Scientist: Which surface of Protein ElaA, our bacterial target, does this 64-residue minibinder cover?

The target sequence is: MEWTIKSFNELDIDELYTILYLRTAIFVVEQECPYQEVDHKDQVSYHLFGQDNGEIVAYARILPAGISFPEASIGRVLVTKSHRGQGLAQQLMARSLAFLVEEQGEKRIQLSGQTYLEDFYKSFGFQPVSEMYLEDNIPHKDMLLEIKD

The starting binder is: RDYPEEVRRAGATPALLEVFREYYDGFVRSLEEARGERDEEEILEEFETVFRLFMTLARYAANQ

The two are predicted to dock like this:
Amino acid sequence: MEWTIKSFNELDIDELYTILYLRTAIFVVEQECPYQEVDHKDQVSYHLFGQDNGEIVAYARILPAGISFPEASIGRVLVTKSHRGQGLAQQLMARSLAFLVEEQGEKRIQLSGQTYLEDFYKSFGFQPVSEMYLEDNIPHKDMLLEIKD
Amino acid sequence: RDYPEEVRRAGATPALLEVFREYYDGFVRSLEEARGERDEEEILEEFETVFRLFMTLARYAANQ
Repeated sequence: MEWTIKSFNELDIDELYTILYLRTAIFVVEQECPYQEVDHKDQVSYHLFGQDNGEIVAYARILPAGISFPEASIGRVLVTKSHRGQGLAQQLMARSLAFLVEEQGEKRIQLSGQTYLEDFYKSFGFQPVSEMYLEDNIPHKDMLLEIKD
Repeated sequence: RDYPEEVRRAGATPALLEVFREYYDGFVRSLEEARGERDEEEILEEFETVFRLFMTLARYAANQ
């Protein structure tokens, strides 16, 4: 498994196409949720992906502060069906947080998390900061990780 | 070096430690697959950054 973080302008065409293919396949088709998945945030984001023998099988989008929230954020977390159940979602979160906190110096990370994953986010130290709400008919909460000195 | 024990001693919650142990097992497998290859150093550098994150999170939990 090879792990890569690239800015948008560092992605080659095939990497970008595959990332958008996977996001569409999972978040629109598999979830049966028609929405504008490509949202103009990719150009200002970092793109974390994991490859198995050259095939992208895990991905997350890392957003700077001020794009989706005043805080930095992580979203579009996916693992392909063939590679689920192997701890790759945990690796995506750990690597995204290591990038934001240890390399970028961010002290506050906020995300909109599906409520069935609430305990997963809490294991990294995230805490809910909103009530449950529906986004595209899927229950979500806003979750905040704040590194205090 | 016993990296999971260091994370535990820094104050990690049981949940955080379990997440680190799963990450660490994946790191060990990746290192074995890259043994004797040029990618080994890159894998170690990435691990060090993630390990620092878990130590940061563990120390934060201990101070709550």

Colleague: Mostly a helical face running from Q90 to E103, along with S123 and F124 on another helix and the stretch from L145 to K148 near the target's C-terminus. The binder lays its second and third helices across that surface. All the structures and outcomes we discuss are computed predictions, not experimental measurements.

Scientist: In the first trial, does L16S+L57W make the binder stick better?

Colleague: No, predicted binding is far worse, so the starting design remains the parent, meaning the best design so far. Binder L16, on helix 2, grazes target S123 and F124, while L57, on helix 3, rests against target L145. The variant has no reliable bound structure. Serine removes nonpolar surface and tryptophan may be too bulky, but this trial cannot apportion the blame.

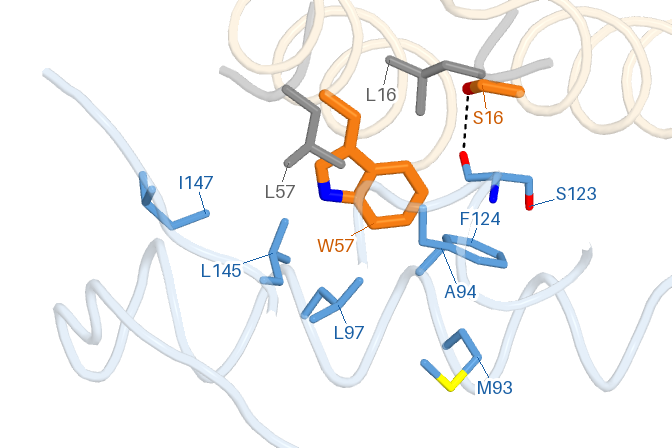
L16S+L57W near target S123, F124 and L145, with old side chains gray, new ones orange and target residues blue. Only one of the repeated predictions is pictured each time, with dashes for its possible hydrogen bonds; the text follows the consensus of the predictions, so the two can differ.

Scientist: Would F54D compromise the binder's hold?

Colleague: Yes, the predicted hold is much weaker. Binder F54, on helix 3, lies against target A94, and with aspartate the binder cannot be placed with confidence. Alanine offers only a methyl group, so a charge buried there would probably shed water without gaining a partner.

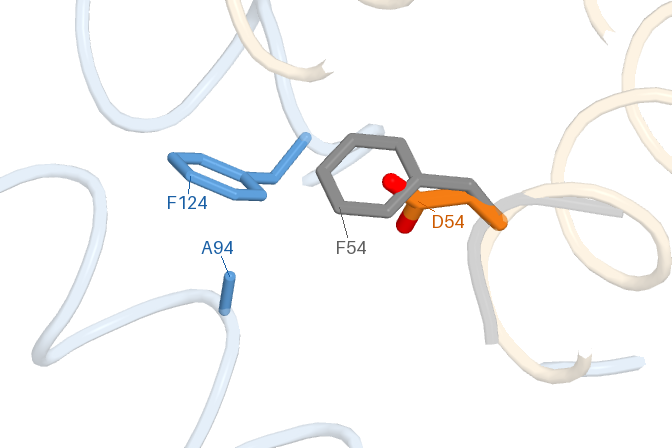
F54D laid onto the parent's pose, beside target A94 and F124.

Scientist: Would Y60F bind better or worse than the parent?

Colleague: Far worse, in the prediction. Binder Y60, late in helix 3, hydrogen-bonds to the backbone of target E146 and leans on K148. Phenylalanine keeps the ring but lacks the hydroxyl, and no dependable pose emerges. That suggests the polar link matters here.

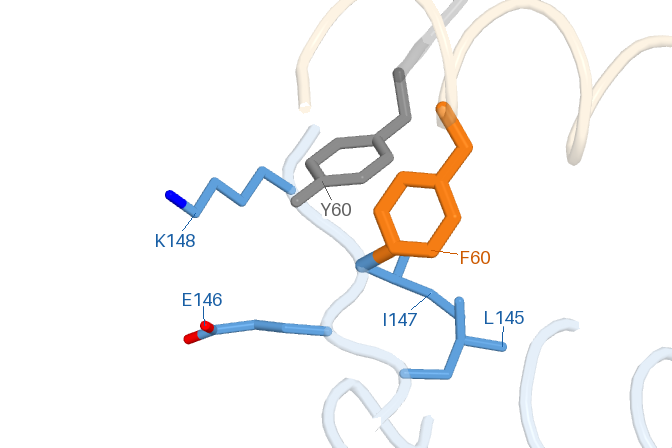
Y60F beside target L145, E146, I147 and K148.

Scientist: Tell me whether S30E raises binding.

Colleague: It does, by a large predicted margin, and this variant becomes the parent. Binder S30, on helix 2, only brushes target M1, whereas E30 forms a salt bridge with target R95. Glutamate's extra reach and negative charge probably explain the gain, giving a second acidic partner to an arginine already paired with binder E46.

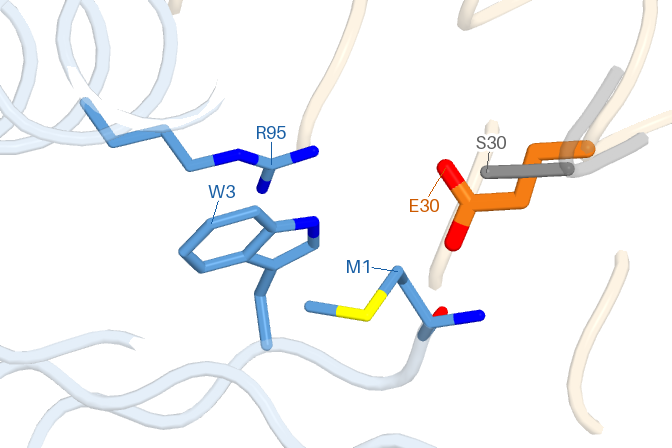
S30E with target M1, W3 and R95.

Scientist: If E30Y were made, would the binder lose grip?

Colleague: Yes, its modelled grip loosens sharply, so E30 stays. Tyrosine settles against target M1 and E2, and the salt bridge to R95 disappears. Of the three residues tried here, the charged one does best, so pairing with the arginine seems worth more than touching the target's N-terminus.

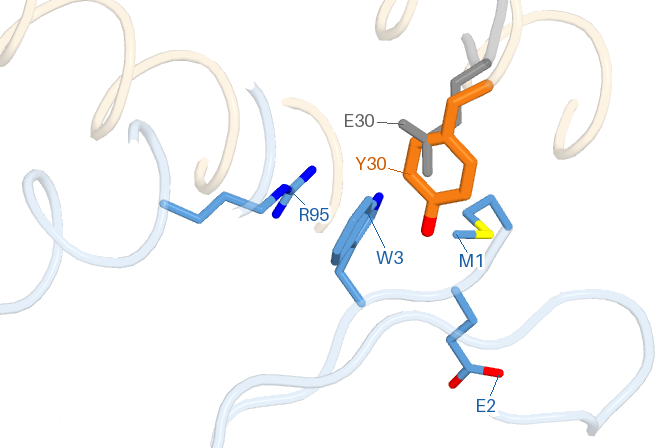
E30Y with target M1, E2, W3 and R95.

Scientist: Is L53G tolerated without loss of affinity?

Colleague: No, predicted affinity falls steeply. Binder L53, on helix 3, nestles among target A94, L97, A98 and V101, a nonpolar patch at the heart of the site. With glycine, no convincing complex forms. Removing the side chain probably leaves that patch uncovered, and glycine's flexibility may also weaken the helix.

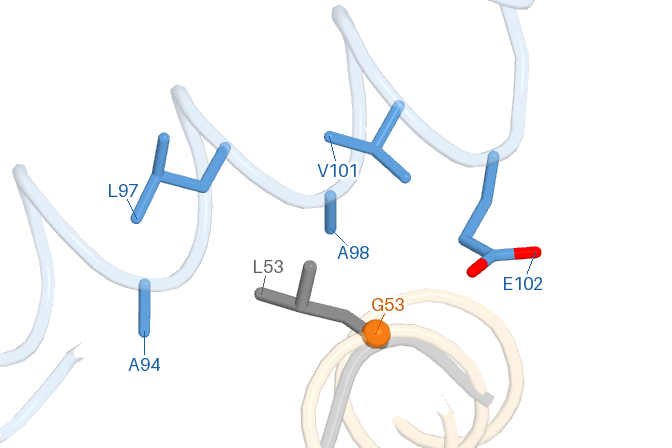
L53G laid onto the parent's pose, facing target A94, L97, A98 and V101.

Scientist: Does E46F help the binder stick?

Colleague: No, computed binding is much worse. Binder E46 supplies the salt bridge from helix 3 to target R95. Phenylalanine cannot replace that charge, and the variant's placement is uncertain. Apparently binder E30 does not make this acid dispensable.

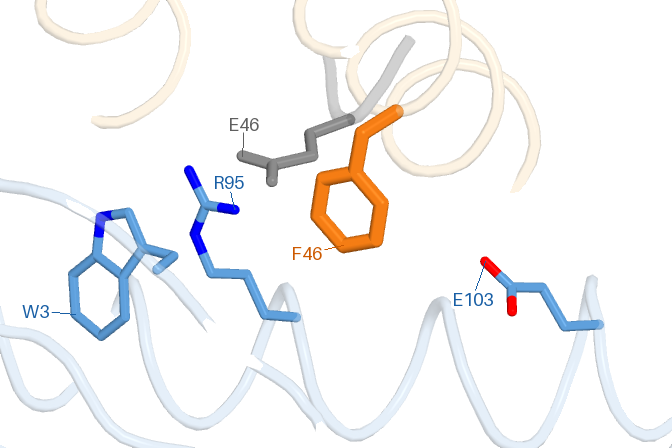
E46F near target W3, R95 and E103.

Scientist: Is L57Q likely to weaken the hold on the target?

Colleague: Yes, severely, according to the prediction. Binder L57 meets target L145, leucine against leucine, while the glutamine variant finds no trustworthy pose. A polar amide probably suits that spot poorly. Tryptophan also fares badly here, although its pairing with L16S leaves any size limit unproven.

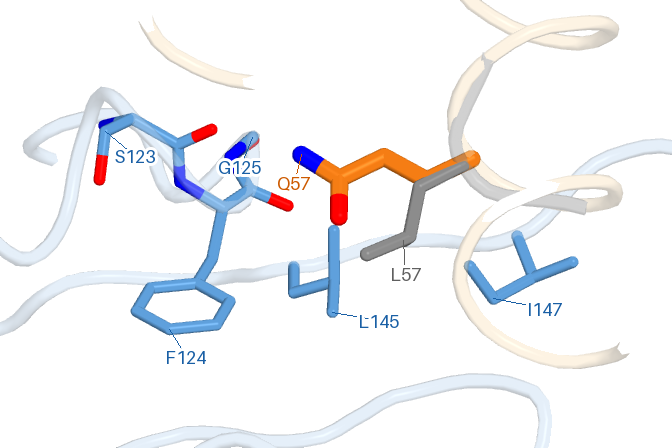
L57Q laid onto the parent's pose, near target F124, L145 and I147.

Scientist: How would Y23V bind compared with the parent?

Colleague: Far better, as modelled, so it is carried forward alongside S30E. Binder Y23, on helix 2, rests on target Q91. Valine fits against Q90, Q91 and A94, and a backbone hydrogen bond to Q91 appears. Nearby, binder V19 gains contact with target Q90, and binder E22 trades its hydrogen bond to Q90 for packing against G87 and Q90. The smaller side chain probably lets the helices sit closer together.

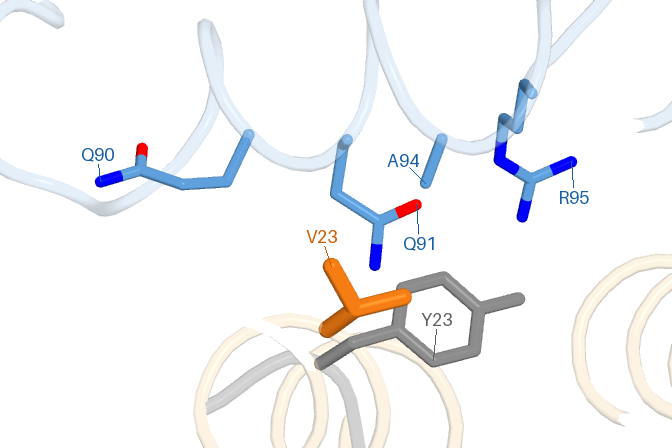
Y23V against target Q90, Q91, A94 and R95.

Scientist: Does V50Q raise binding?

Colleague: It doesn't; it greatly lowers predicted binding. Both valine and glutamine at this helix 3 position touch target R95, but contacts shift elsewhere. Binder E22 comes away from target G87 and Q90, and binder V23 from Q90, although binder Y60 picks up target K148. The longer side chain may tilt the binder and lift helix 2.

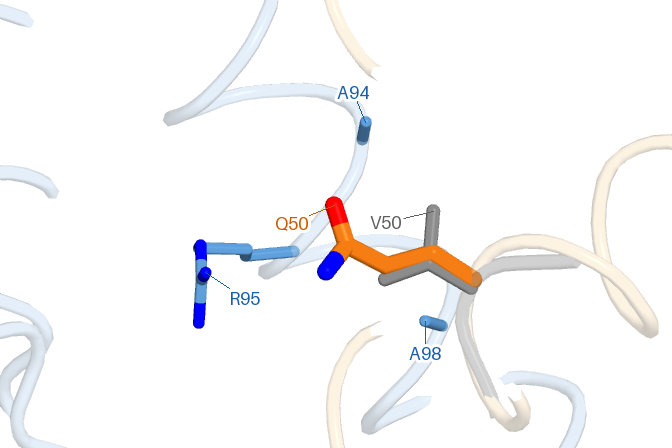
V50Q opposite target A94, R95 and A98.

Scientist: Would an R38V variant lose its grip?

Colleague: No, the expected grip is about the same, and the parent is kept. Binder R38, early in helix 3, hydrogen-bonds to the backbone of target M1 and lies against E2. Valine makes no lasting contact, so those links at the rim seem to contribute little.

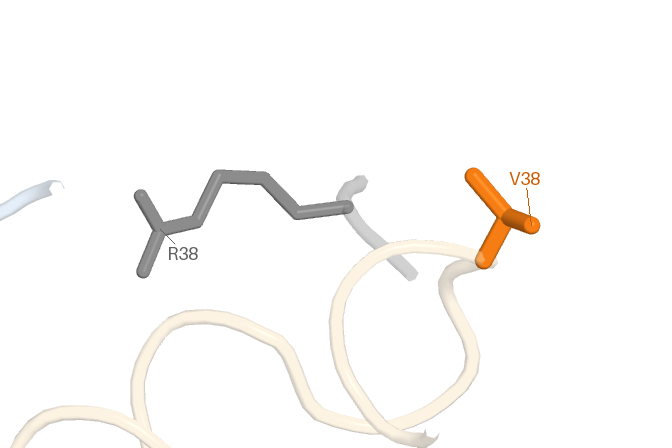
R38V with the old binder laid onto the new pose and no target residue near enough to draw.

Scientist: Can the binder tolerate E42R+Y60N without losing affinity?

Colleague: Yes, and predicted affinity even improves, making this the new parent. On helix 3, binder E42 has no consistent target contact, and R42 only skims target E2 and W3. Binder N60 keeps tyrosine's hydrogen bond to the backbone of target E146, adds one to the backbone of K148, and packs against I147 instead of E146. Together with Y60F, this suggests that position 60 needs hydrogen bonding more than a ring. Still, neither change is tried alone, so neither can take the credit.

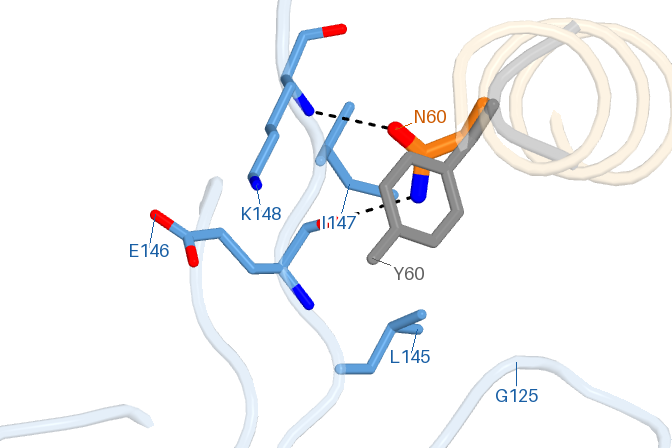
Y60N alongside target E146, I147 and K148.

Scientist: Does V50Y make it stick more tightly?

Colleague: No, modelled binding is far worse. In this parent, binder V50 makes only glancing contact with target A94, R95 and A98. Tyrosine presses against all three, but binder V23 loses its packing and backbone hydrogen bond to target Q91, and binder E22 leaves target G87. As with glutamine, added bulk here seems to pry helix 2 away.

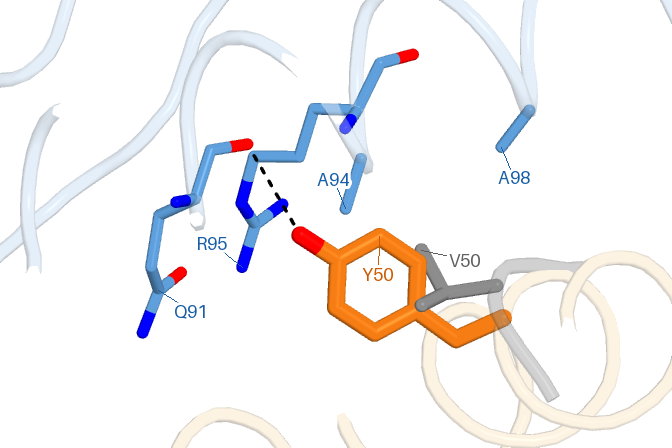
V50Y opposite target Q91, A94, R95 and A98.

Scientist: Would Q64W undermine the hold?

Colleague: Probably not; the predicted hold stays about level, and the parent stands. Binder Q64, in the terminal loop, lightly touches target K148. Tryptophan lies on target F124 and G125 instead. The contacts don't explain why this packing brings no benefit.

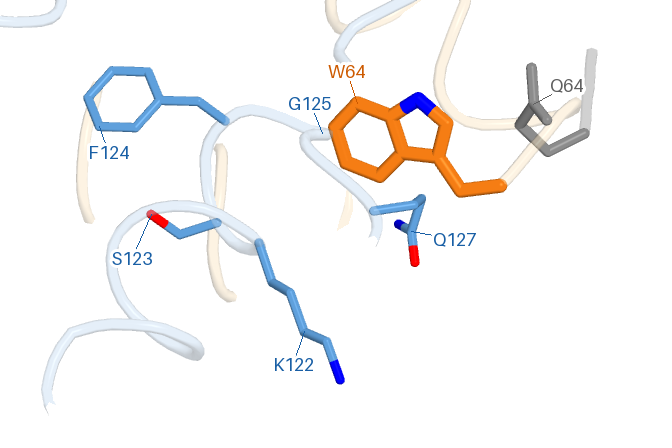
Q64W near target S123, F124 and G125, with the old binder laid onto the new pose.

Scientist: Would R35Y bind better or worse than the parent?

Colleague: Neither; computed binding is similar, so the change is not kept. In this binder loop, neither arginine nor tyrosine engages the target steadily. Binder E30 gains a hydrogen bond to target W3, with no evident payoff.

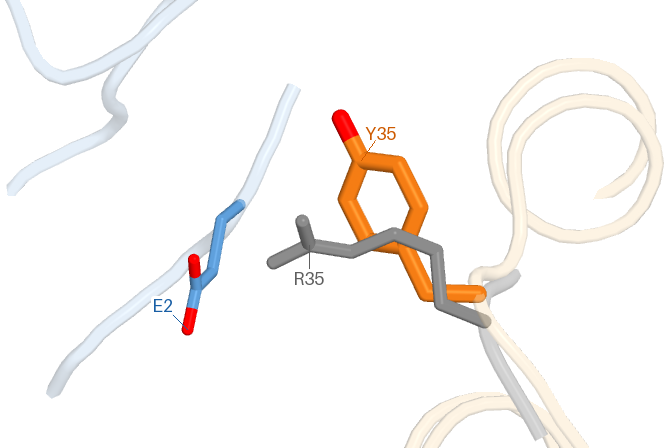
R35Y with target E2.

Scientist: Say whether N63D increases binding.

Colleague: It doesn't; predicted binding is flat, and the parent is unchanged. Binder N63, at the end of helix 3, just reaches target K148. Aspartate might seem a natural partner for that lysine, but it makes no persistent contact, perhaps because both remain exposed to water.

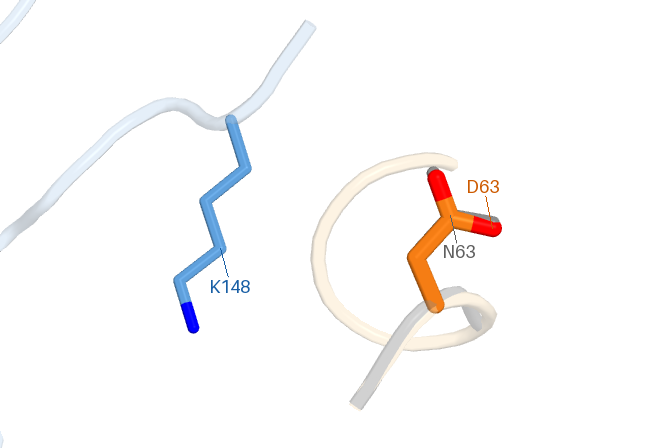
N63D with target K148.

Scientist: Which variant ranks highest overall?

Colleague: The one carrying Y23V+S30E+E42R+Y60N. It is predicted to bind far better than the start, and its interface is modelled with confidence.

Its sequence is: RDYPEEVRRAGATPALLEVFREVYDGFVRELEEARGERDEERILEEFETVFRLFMTLARNAANQ

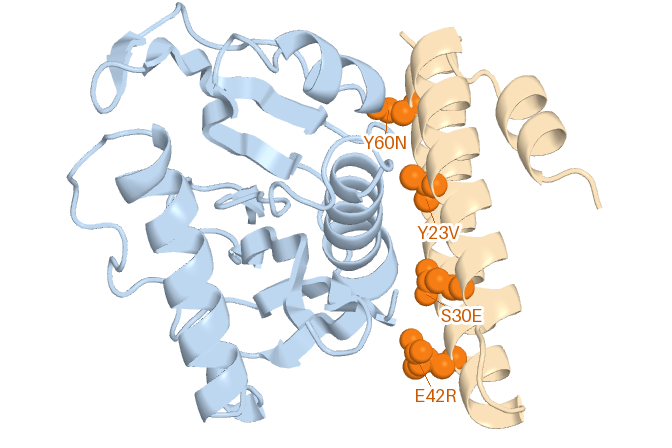
The whole final complex, with the target pale blue, the binder pale orange and the side chains that differ from the start as orange spheres.

Scientist: So what does this target want from a binder?

Colleague: The predictions favor a nonpolar center, with binder L53 and F54 covering the patch around target A94, and binder L57 against target L145. Beside it, they favor acids at binder positions 30 and 46, both pairing with target R95. Binder positions 23 and 50 do best with a compact side chain such as valine, apparently keeping helix 2 close to target Q90 and Q91. Binder position 60 seems to need a side chain that can hydrogen-bond to the target backbone around E146.

They argue against glycine, charge or polar groups in the nonpolar center, aromatic replacements for either acid, extra bulk at 23 or 50, and a ring without a polar group at 60. The changes tried at peripheral binder positions 35, 38, 63 and 64 make little difference to predicted binding.